User: The target is RNA exonuclease 4-like, from Bilateria: MDCEMVGVGEQGKQSVLARVSLVNQFGNCIYDKYVKPLEPVTDYRTSVSGIRPEDIANGEDFKTVQKEVYDIVSPKNRILVGHALRNDLRVLILDHIIPKSRIRDTAIYFKKMLKGKTPSLKRLTSQLLGANIQCGEHDSVQDAKAAMMLYTMYKKKWSQRKRKLNNQLLNK

The starting nanobody, numbered sequentially rather than by an antibody scheme: EVQLVESGGGLVQAGESLRLSCAASGSTSSMLQMGWYRQPPGKQREGVAAILWWGITNYAESVKGRFAISKANAKNTVYLQMNSLRPEDTAVYYCKVRTVSGDYWGQGTQVTVSS

Backbone model:
Amino acid sequence: MDCEMVGVGEQGKQSVLARVSLVNQFGNCIYDKYVKPLEPVTDYRTSVSGIRPEDIANGEDFKTVQKEVYDIVSPKNRILVGHALRNDLRVLILDHIIPKSRIRDTAIYFKKMLKGKTPSLKRLTSQLLGANIQCGEHDSVQDAKAAMMLYTMYKKKWSQRKRKLNNQLLNK
Amino acid sequence: EVQLVESGGGLVQAGESLRLSCAASGSTSSMLQMGWYRQPPGKQREGVAAILWWGITNYAESVKGRFAISKANAKNTVYLQMNSLRPEDTAVYYCKVRTVSGDYWGQGTQVTVSS
Repeated sequence: MDCEMVGVGEQGKQSVLARVSLVNQFGNCIYDKYVKPLEPVTDYRTSVSGIRPEDIANGEDFKTVQKEVYDIVSPKNRILVGHALRNDLRVLILDHIIPKSRIRDTAIYFKKMLKGKTPSLKRLTSQLLGANIQCGEHDSVQDAKAAMMLYTMYKKKWSQRKRKLNNQLLNK
Repeated sequence: EVQLVESGGGLVQAGESLRLSCAASGSTSSMLQMGWYRQPPGKQREGVAAILWWGITNYAESVKGRFAISKANAKNTVYLQMNSLRPEDTAVYYCKVRTVSGDYWGQGTQVTVSS
């Protein structure tokens, strides 16, 4: 899953959902919707978000999109994958609804693996997949696919790295 | 903009029940998630229960099976039914409403559970 956001309120400082995209485990798009904000947009953030007035003027209703996304990700056998998903879930108003045990966040995983600041999706995709994304405006379908590819490539190591850290703590 | 008024707090004995109410006014059609948070003495504020506008609920593990969140859409009111109260449930309880444009908090209501 990946979201694009626009600014509302004074100086466009408040982020709201403008696009949400979901891909399956093979990276195929299964959901891609533009969302009409309930408040006037004061900053489309187009240079990053790729969102233009025409994209969201005909966007879907937020309540409809929120419920549709919930219905896709809520089944107990599903794992939600993305990069820095907390912000995406917060603008969807689902961040307290989806259990943390069903979330796989590549930003959290690779921050621990690299022992540093939260890495960007662009950097991880370049260094670990040999591919370039976000070479201009962001595309939430491409970004969701990139996060899924990173997860799929490293998912075996995901539990092995956690187990290795715990063994180090126990052997002190 | 949404205004929230909490009621139903008080002093009760362990094992008793209370029902908290939160009446919402203003832009109530924009309410996407309603919920209850609590702040125990000397601790950080923590989530208790939430309800989405179409009825999906979520509970903190410490209150599952004892607390029930519900809403009356016609009254724009959210409730927290608190059963089998324990001394550790003692806190200030806050109503919260989430919209796409921001979050709104009530002023809080004190719940005290004596042993």

Advisor: All structures and outcomes here are computed, and none is confirmed by experiment.

User: How is predicted binding affected by Gly102Arg in the nanobody?

Advisor: Positively, so this variant becomes the template. The contacts don't explain why: this CDR3 position only grazes target Gln14 before and after, and binder Ser101 stops packing against target Glu39.

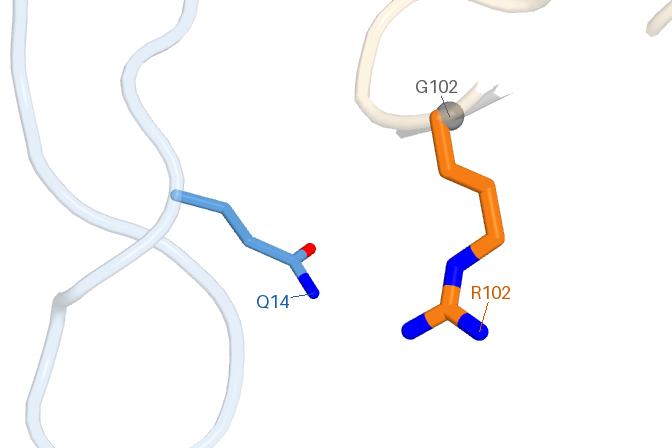
Gly102Arg near target Gln14, with the old residue gray, the new one orange and the target blue. Only one of the repeated predictions is pictured each time, with dashes for its possible hydrogen bonds; the text follows the consensus of the predictions, so the two can differ.

User: Is the Arg98Tyr variant expected to bind less or more avidly than the template?

Advisor: Far less avidly. In CDR3, Arg98 forms a salt bridge with target Asp95, lies against Ile93 and hydrogen-bonds to the Arg90 backbone. With tyrosine, the complex cannot be modelled reliably. The long, positive side chain probably serves as an anchor.

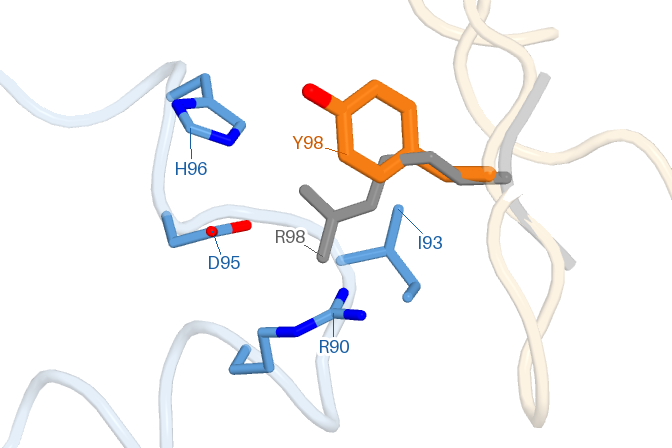
Arg98Tyr with target Arg90, Ile93 and Asp95.

User: True or false: Leu52Trp+Ser101Lys would cost some binding.

Advisor: True, predicted binding drops. In CDR2, Trp52 keeps leucine's contact with target Ile97 and adds a hydrogen bond to the Ile93 backbone, but binder Gln33 loses target Ile93. Lys101 trades serine's hydrogen bond to target Glu39 for packing there and a backbone bond to Gln14. Either replacement could be responsible.

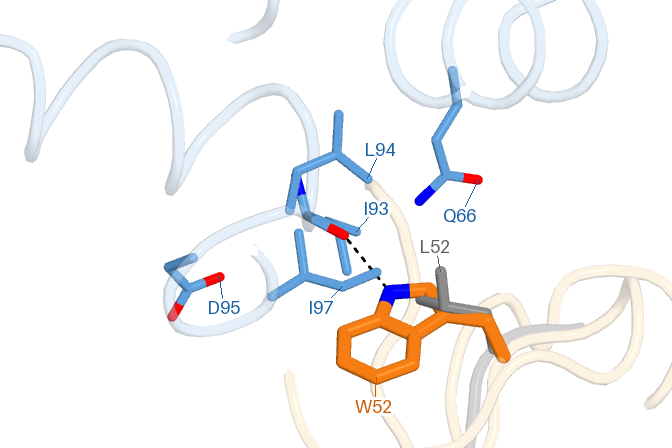
Leu52Trp with target Ile93 and Ile97.

User: What does Leu32Tyr+Gln33Leu do to predicted affinity?

Advisor: It reduces it. These CDR1 positions still cover target Phe62, Lys63 and Ile93, with the tyrosine adding Leu38 and the new leucine adding Ile97. Binder Val100 loses target Leu38, however, so the larger ring may crowd CDR3.

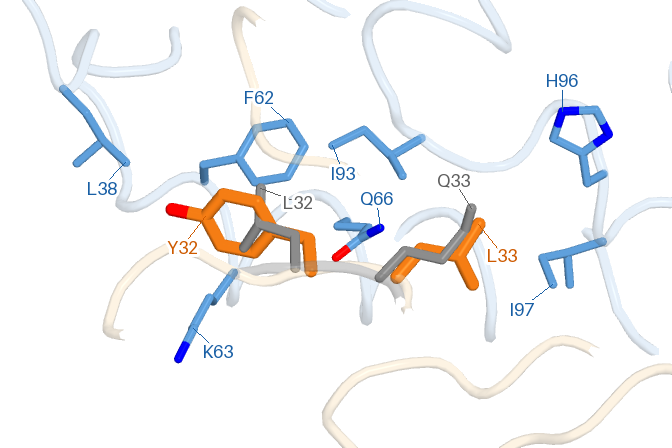
Leu32Tyr+Gln33Leu with target Leu38, Phe62, Ile93 and Ile97.

User: How is modelled binding affected by Trp54Phe+Asn58Gly?

Advisor: Negatively. In CDR2, the smaller ring keeps target Lys67 and Tyr70 but loses Gln66. Glycine removes asparagine's hydrogen bond to the target His96 backbone, and a new bond from binder Tyr37 to that histidine apparently doesn't compensate.

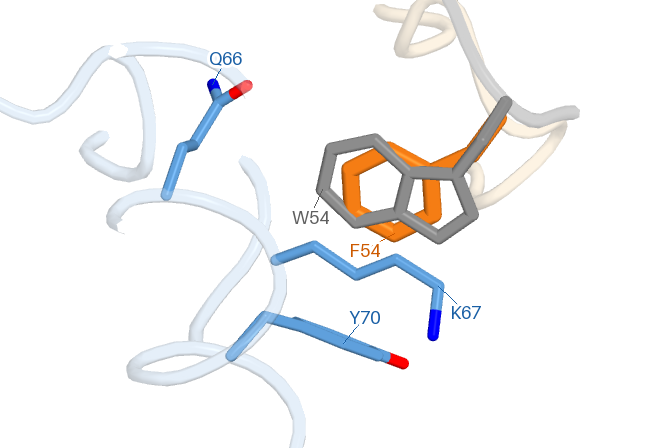
Trp54Phe with target Gln66, Lys67 and Tyr70.

User: Does Met31Ile+Trp54Phe+Ile56Val bind less or more avidly?

Advisor: About equally, by prediction, so the template stays. Ile31 brushes target Lys63, where methionine had no stable contact, and Val56 keeps target Tyr70. Phe54 now retains target Gln66, Lys67 and Tyr70, hinting that Asn58Gly contributed to the previous loss.

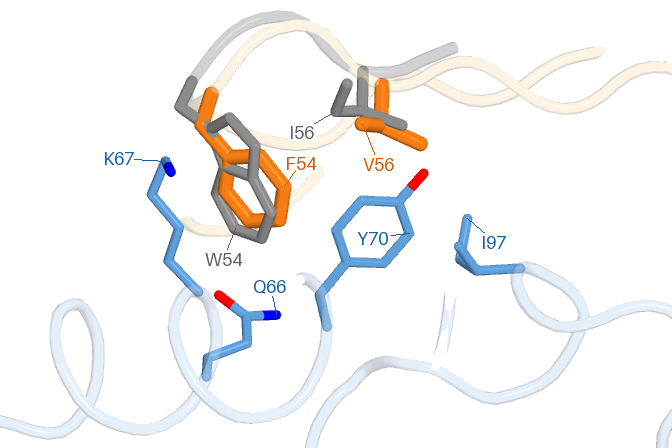
Trp54Phe+Ile56Val with target Gln66, Lys67 and Tyr70.

User: True or false: Met31Ile+Val100Pro+Ser101Gly would weaken binding.

Advisor: False; it gains predicted binding and becomes the template. Pro100 keeps valine's contacts with target Leu38 and Phe62 but drops Val16, while Ile31 again brushes target Lys63. Gly101 gives up the hydrogen bond to target Glu39, against which binder Arg102 now settles. Rigid proline beside flexible glycine may reshape CDR3 to suit that charge pair.

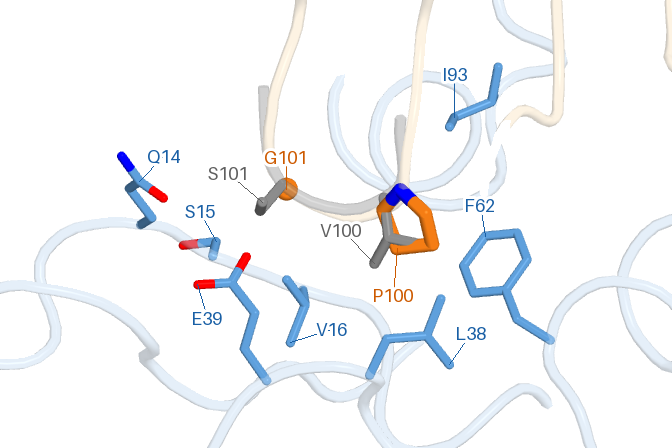
Val100Pro+Ser101Gly with target Val16, Leu38, Glu39 and Phe62.

User: What does Leu52Ser+Trp54Ser+Arg102His do to affinity?

Advisor: It sharply reduces predicted affinity. The serines give up leucine's contact with target Ile97 and tryptophan's with Gln66, Lys67 and Tyr70. His102 hydrogen-bonds to target Glu39 but lacks arginine's salt bridge there and its bond to Gln14. Lost packing and lost charge may both matter.

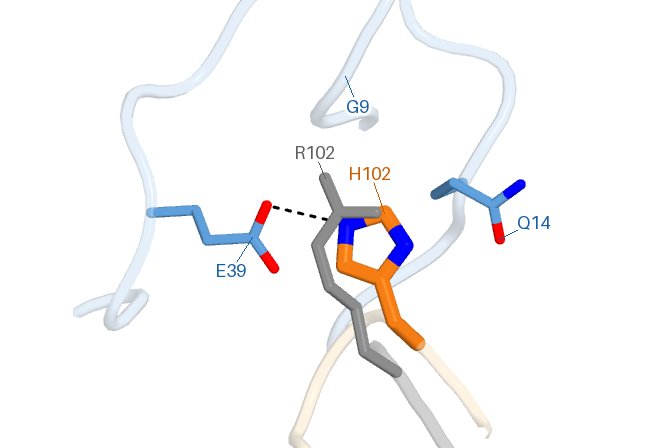
Arg102His with target Gln14 and Glu39.

User: How is computed binding affected by Gln33Val+Pro100Gly?

Advisor: Very negatively. Gln33 rested on target Ile93, and Pro100 on target Leu38 and Phe62, whereas their replacements hardly reach the surface. Binder Leu32 also loses target Ile93. This hydrophobic patch is probably left poorly covered.

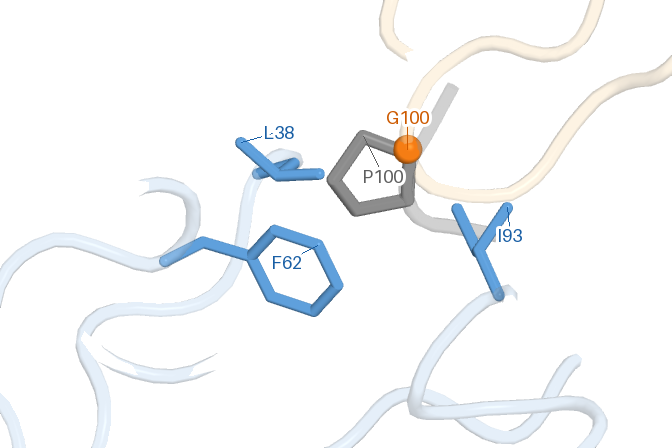
Pro100Gly with target Leu38, Phe62 and Ile93.

User: Would Ser29Gly+Gly101Tyr+Arg102Lys bind less or more avidly?

Advisor: Less avidly, in the prediction. In CDR1, Gly29 preserves the backbone bond to target Lys63. Tyr101 reaches well beyond glycine, engaging target Gln14, Val16, Leu38 and Glu39. But binder Pro100 loses target Leu38, and lysine, though positive, doesn't reproduce arginine's salt bridge to Glu39.

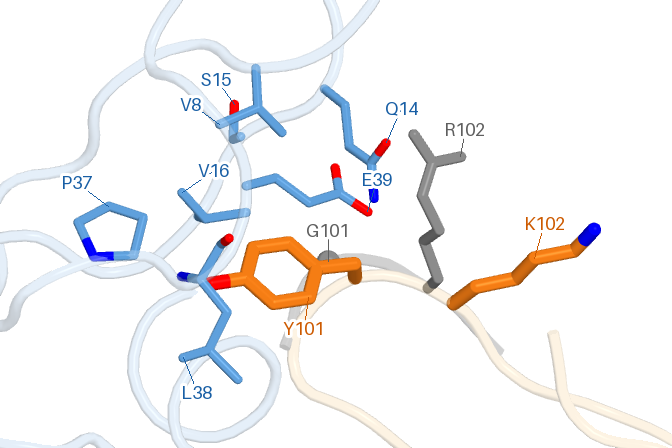
Gly101Tyr+Arg102Lys with target Gln14, Val16, Leu38 and Glu39.

User: True or false: Leu52Phe+Ile56Gly+Gly101Ala would cost some binding.

Advisor: True, modelled binding falls. Phe52 adds target Gln66 and Leu94 to Ile97, but Gly56 has no side chain to meet target Tyr70. Ala101, like glycine, only skims the surface, and binder Arg102 stops packing against target Glu39. The losses seem to outweigh the gains.

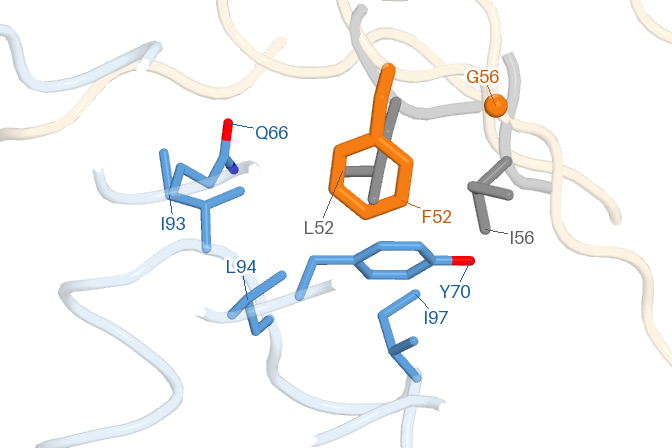
Leu52Phe+Ile56Gly with target Gln66, Tyr70, Leu94 and Ile97.

User: What does Ser29Leu+Arg98Phe+Gly101Ser do to expected affinity?

Advisor: It reduces it greatly. Leu29 loses the backbone bond to target Lys63. Phe98 lies against target Ile93 and His96 but cannot form the Asp95 salt bridge, a likely cause given Arg98Tyr. Ser101 adds hydrogen bonds to target Gln14 and Glu39, while binder Arg102 loses its packing on the latter.

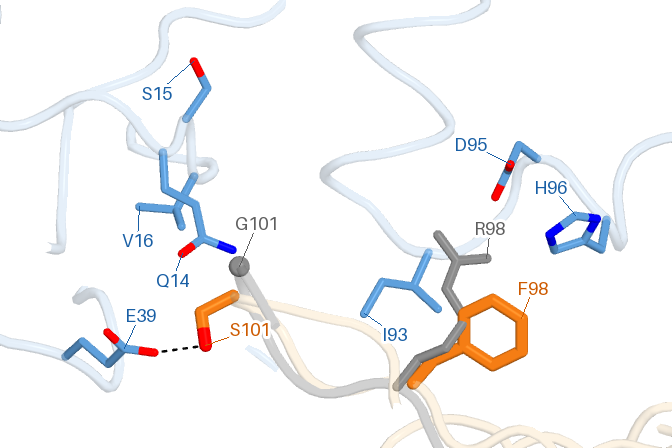
Arg98Phe+Gly101Ser with target Gln14, Glu39, Ile93 and Asp95.

User: How is predicted binding affected by Ile31Glu+Trp54Ile+Gly101Gln?

Advisor: Very negatively. Glu31 still only grazes target Lys63. Gln101 gains target Gln14, Leu38 and Glu39, as binder Arg102 loses its packing on that glutamate. Ile54 retains just a faint touch on target Tyr70, where tryptophan also spanned Gln66 and Lys67, suggesting that this helix needs a broad ring.

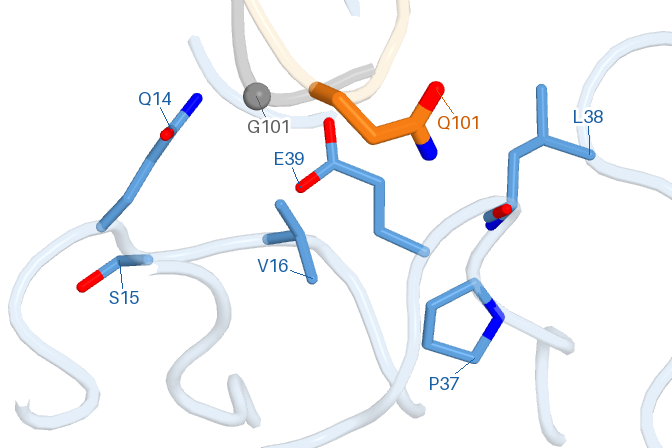
Gly101Gln with target Gln14, Leu38 and Glu39.

User: Does Leu32Phe+Leu52Tyr bind less or more avidly?

Advisor: About equally, as modelled, so the template stays. Phe32 adds target Leu38 to Phe62, Lys63 and Ile93, and Tyr52 keeps target Ile97. Binder Ser29 loses its bond to target Lys63. The extra bulk seems to fit without benefit.

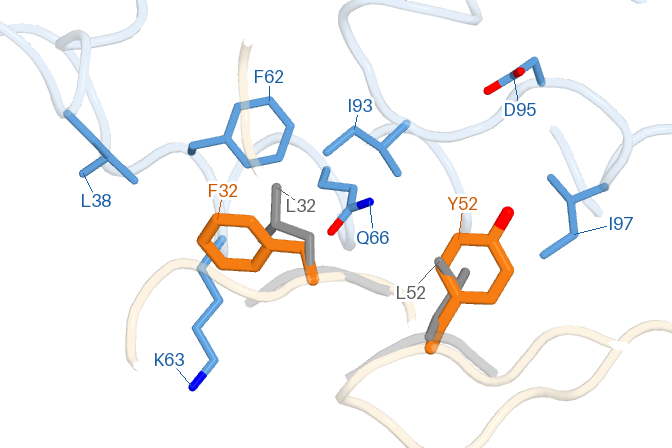
Leu32Phe+Leu52Tyr with target Leu38, Phe62, Ile93 and Ile97.

User: True or false: Leu32Ala+Gly101Ser would weaken binding.

Advisor: False; predicted binding improves, and both replacements are kept. Ala32 retains target Phe62 but releases Lys63 and Ile93. Ser101 gains a backbone bond to target Gln14 and takes over packing against Glu39 from binder Arg102. Binder Ile31 gains a backbone bond to target Lys63, and binder Arg98 bonds to the target Arg90 backbone. The smaller alanine may let the loops sit closer, though its effect isn't isolated.

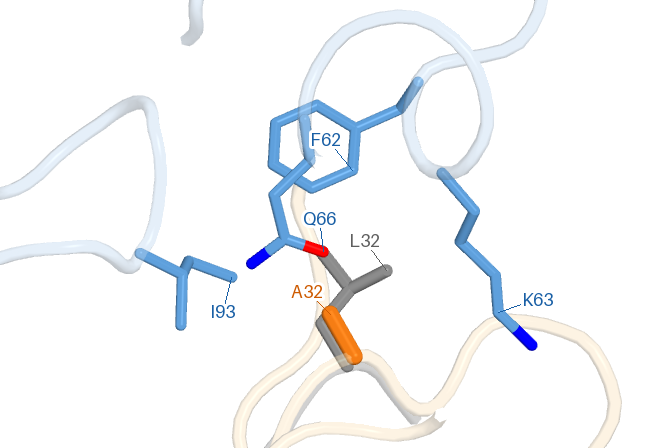
Leu32Ala with target Phe62, Lys63 and Ile93.

User: Which design is best overall?

Advisor: The one carrying Met31Ile+Leu32Ala+Val100Pro+Gly102Arg, with position 101 back to serine. Its interface is confidently modelled, and it is predicted to bind far better than the start: EVQLVESGGGLVQAGESLRLSCAASGSTSSIAQMGWYRQPPGKQREGVAAILWWGITNYAESVKGRFAISKANAKNTVYLQMNSLRPEDTAVYYCKVRTPSRDYWGQGTQVTVSS

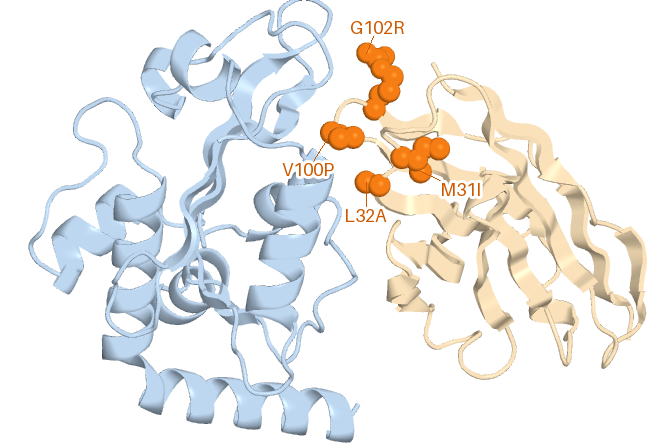
The final complex, with the target pale blue, the binder pale orange and changed side chains as orange spheres.

User: What does this target want from a binder?

Advisor: The predictions favor hydrophobic coverage flanked by two salt bridges, from binder Arg98 to target Asp95 and from binder Arg102 to target Glu39. Only these two binder positions have single replacements behind them, so the rest is less certain.

On the binder, the predictions favor Trp53, an aromatic ring at 54 and a branched hydrophobic residue at 56, along the target helix from Lys63 to Tyr70. Binder Pro100 covers target Leu38 and Phe62, while binder Gln33, Leu52 and Asn58 meet target Ile93, Ile97 and His96 respectively. Small side chains suffice at binder positions 32 and 101, where extra contacts from bulky ones bring no predicted gain in these variants.

They argue against replacing either arginine, removing the ring at binder position 54, or putting glycine at 56, 58 or 100.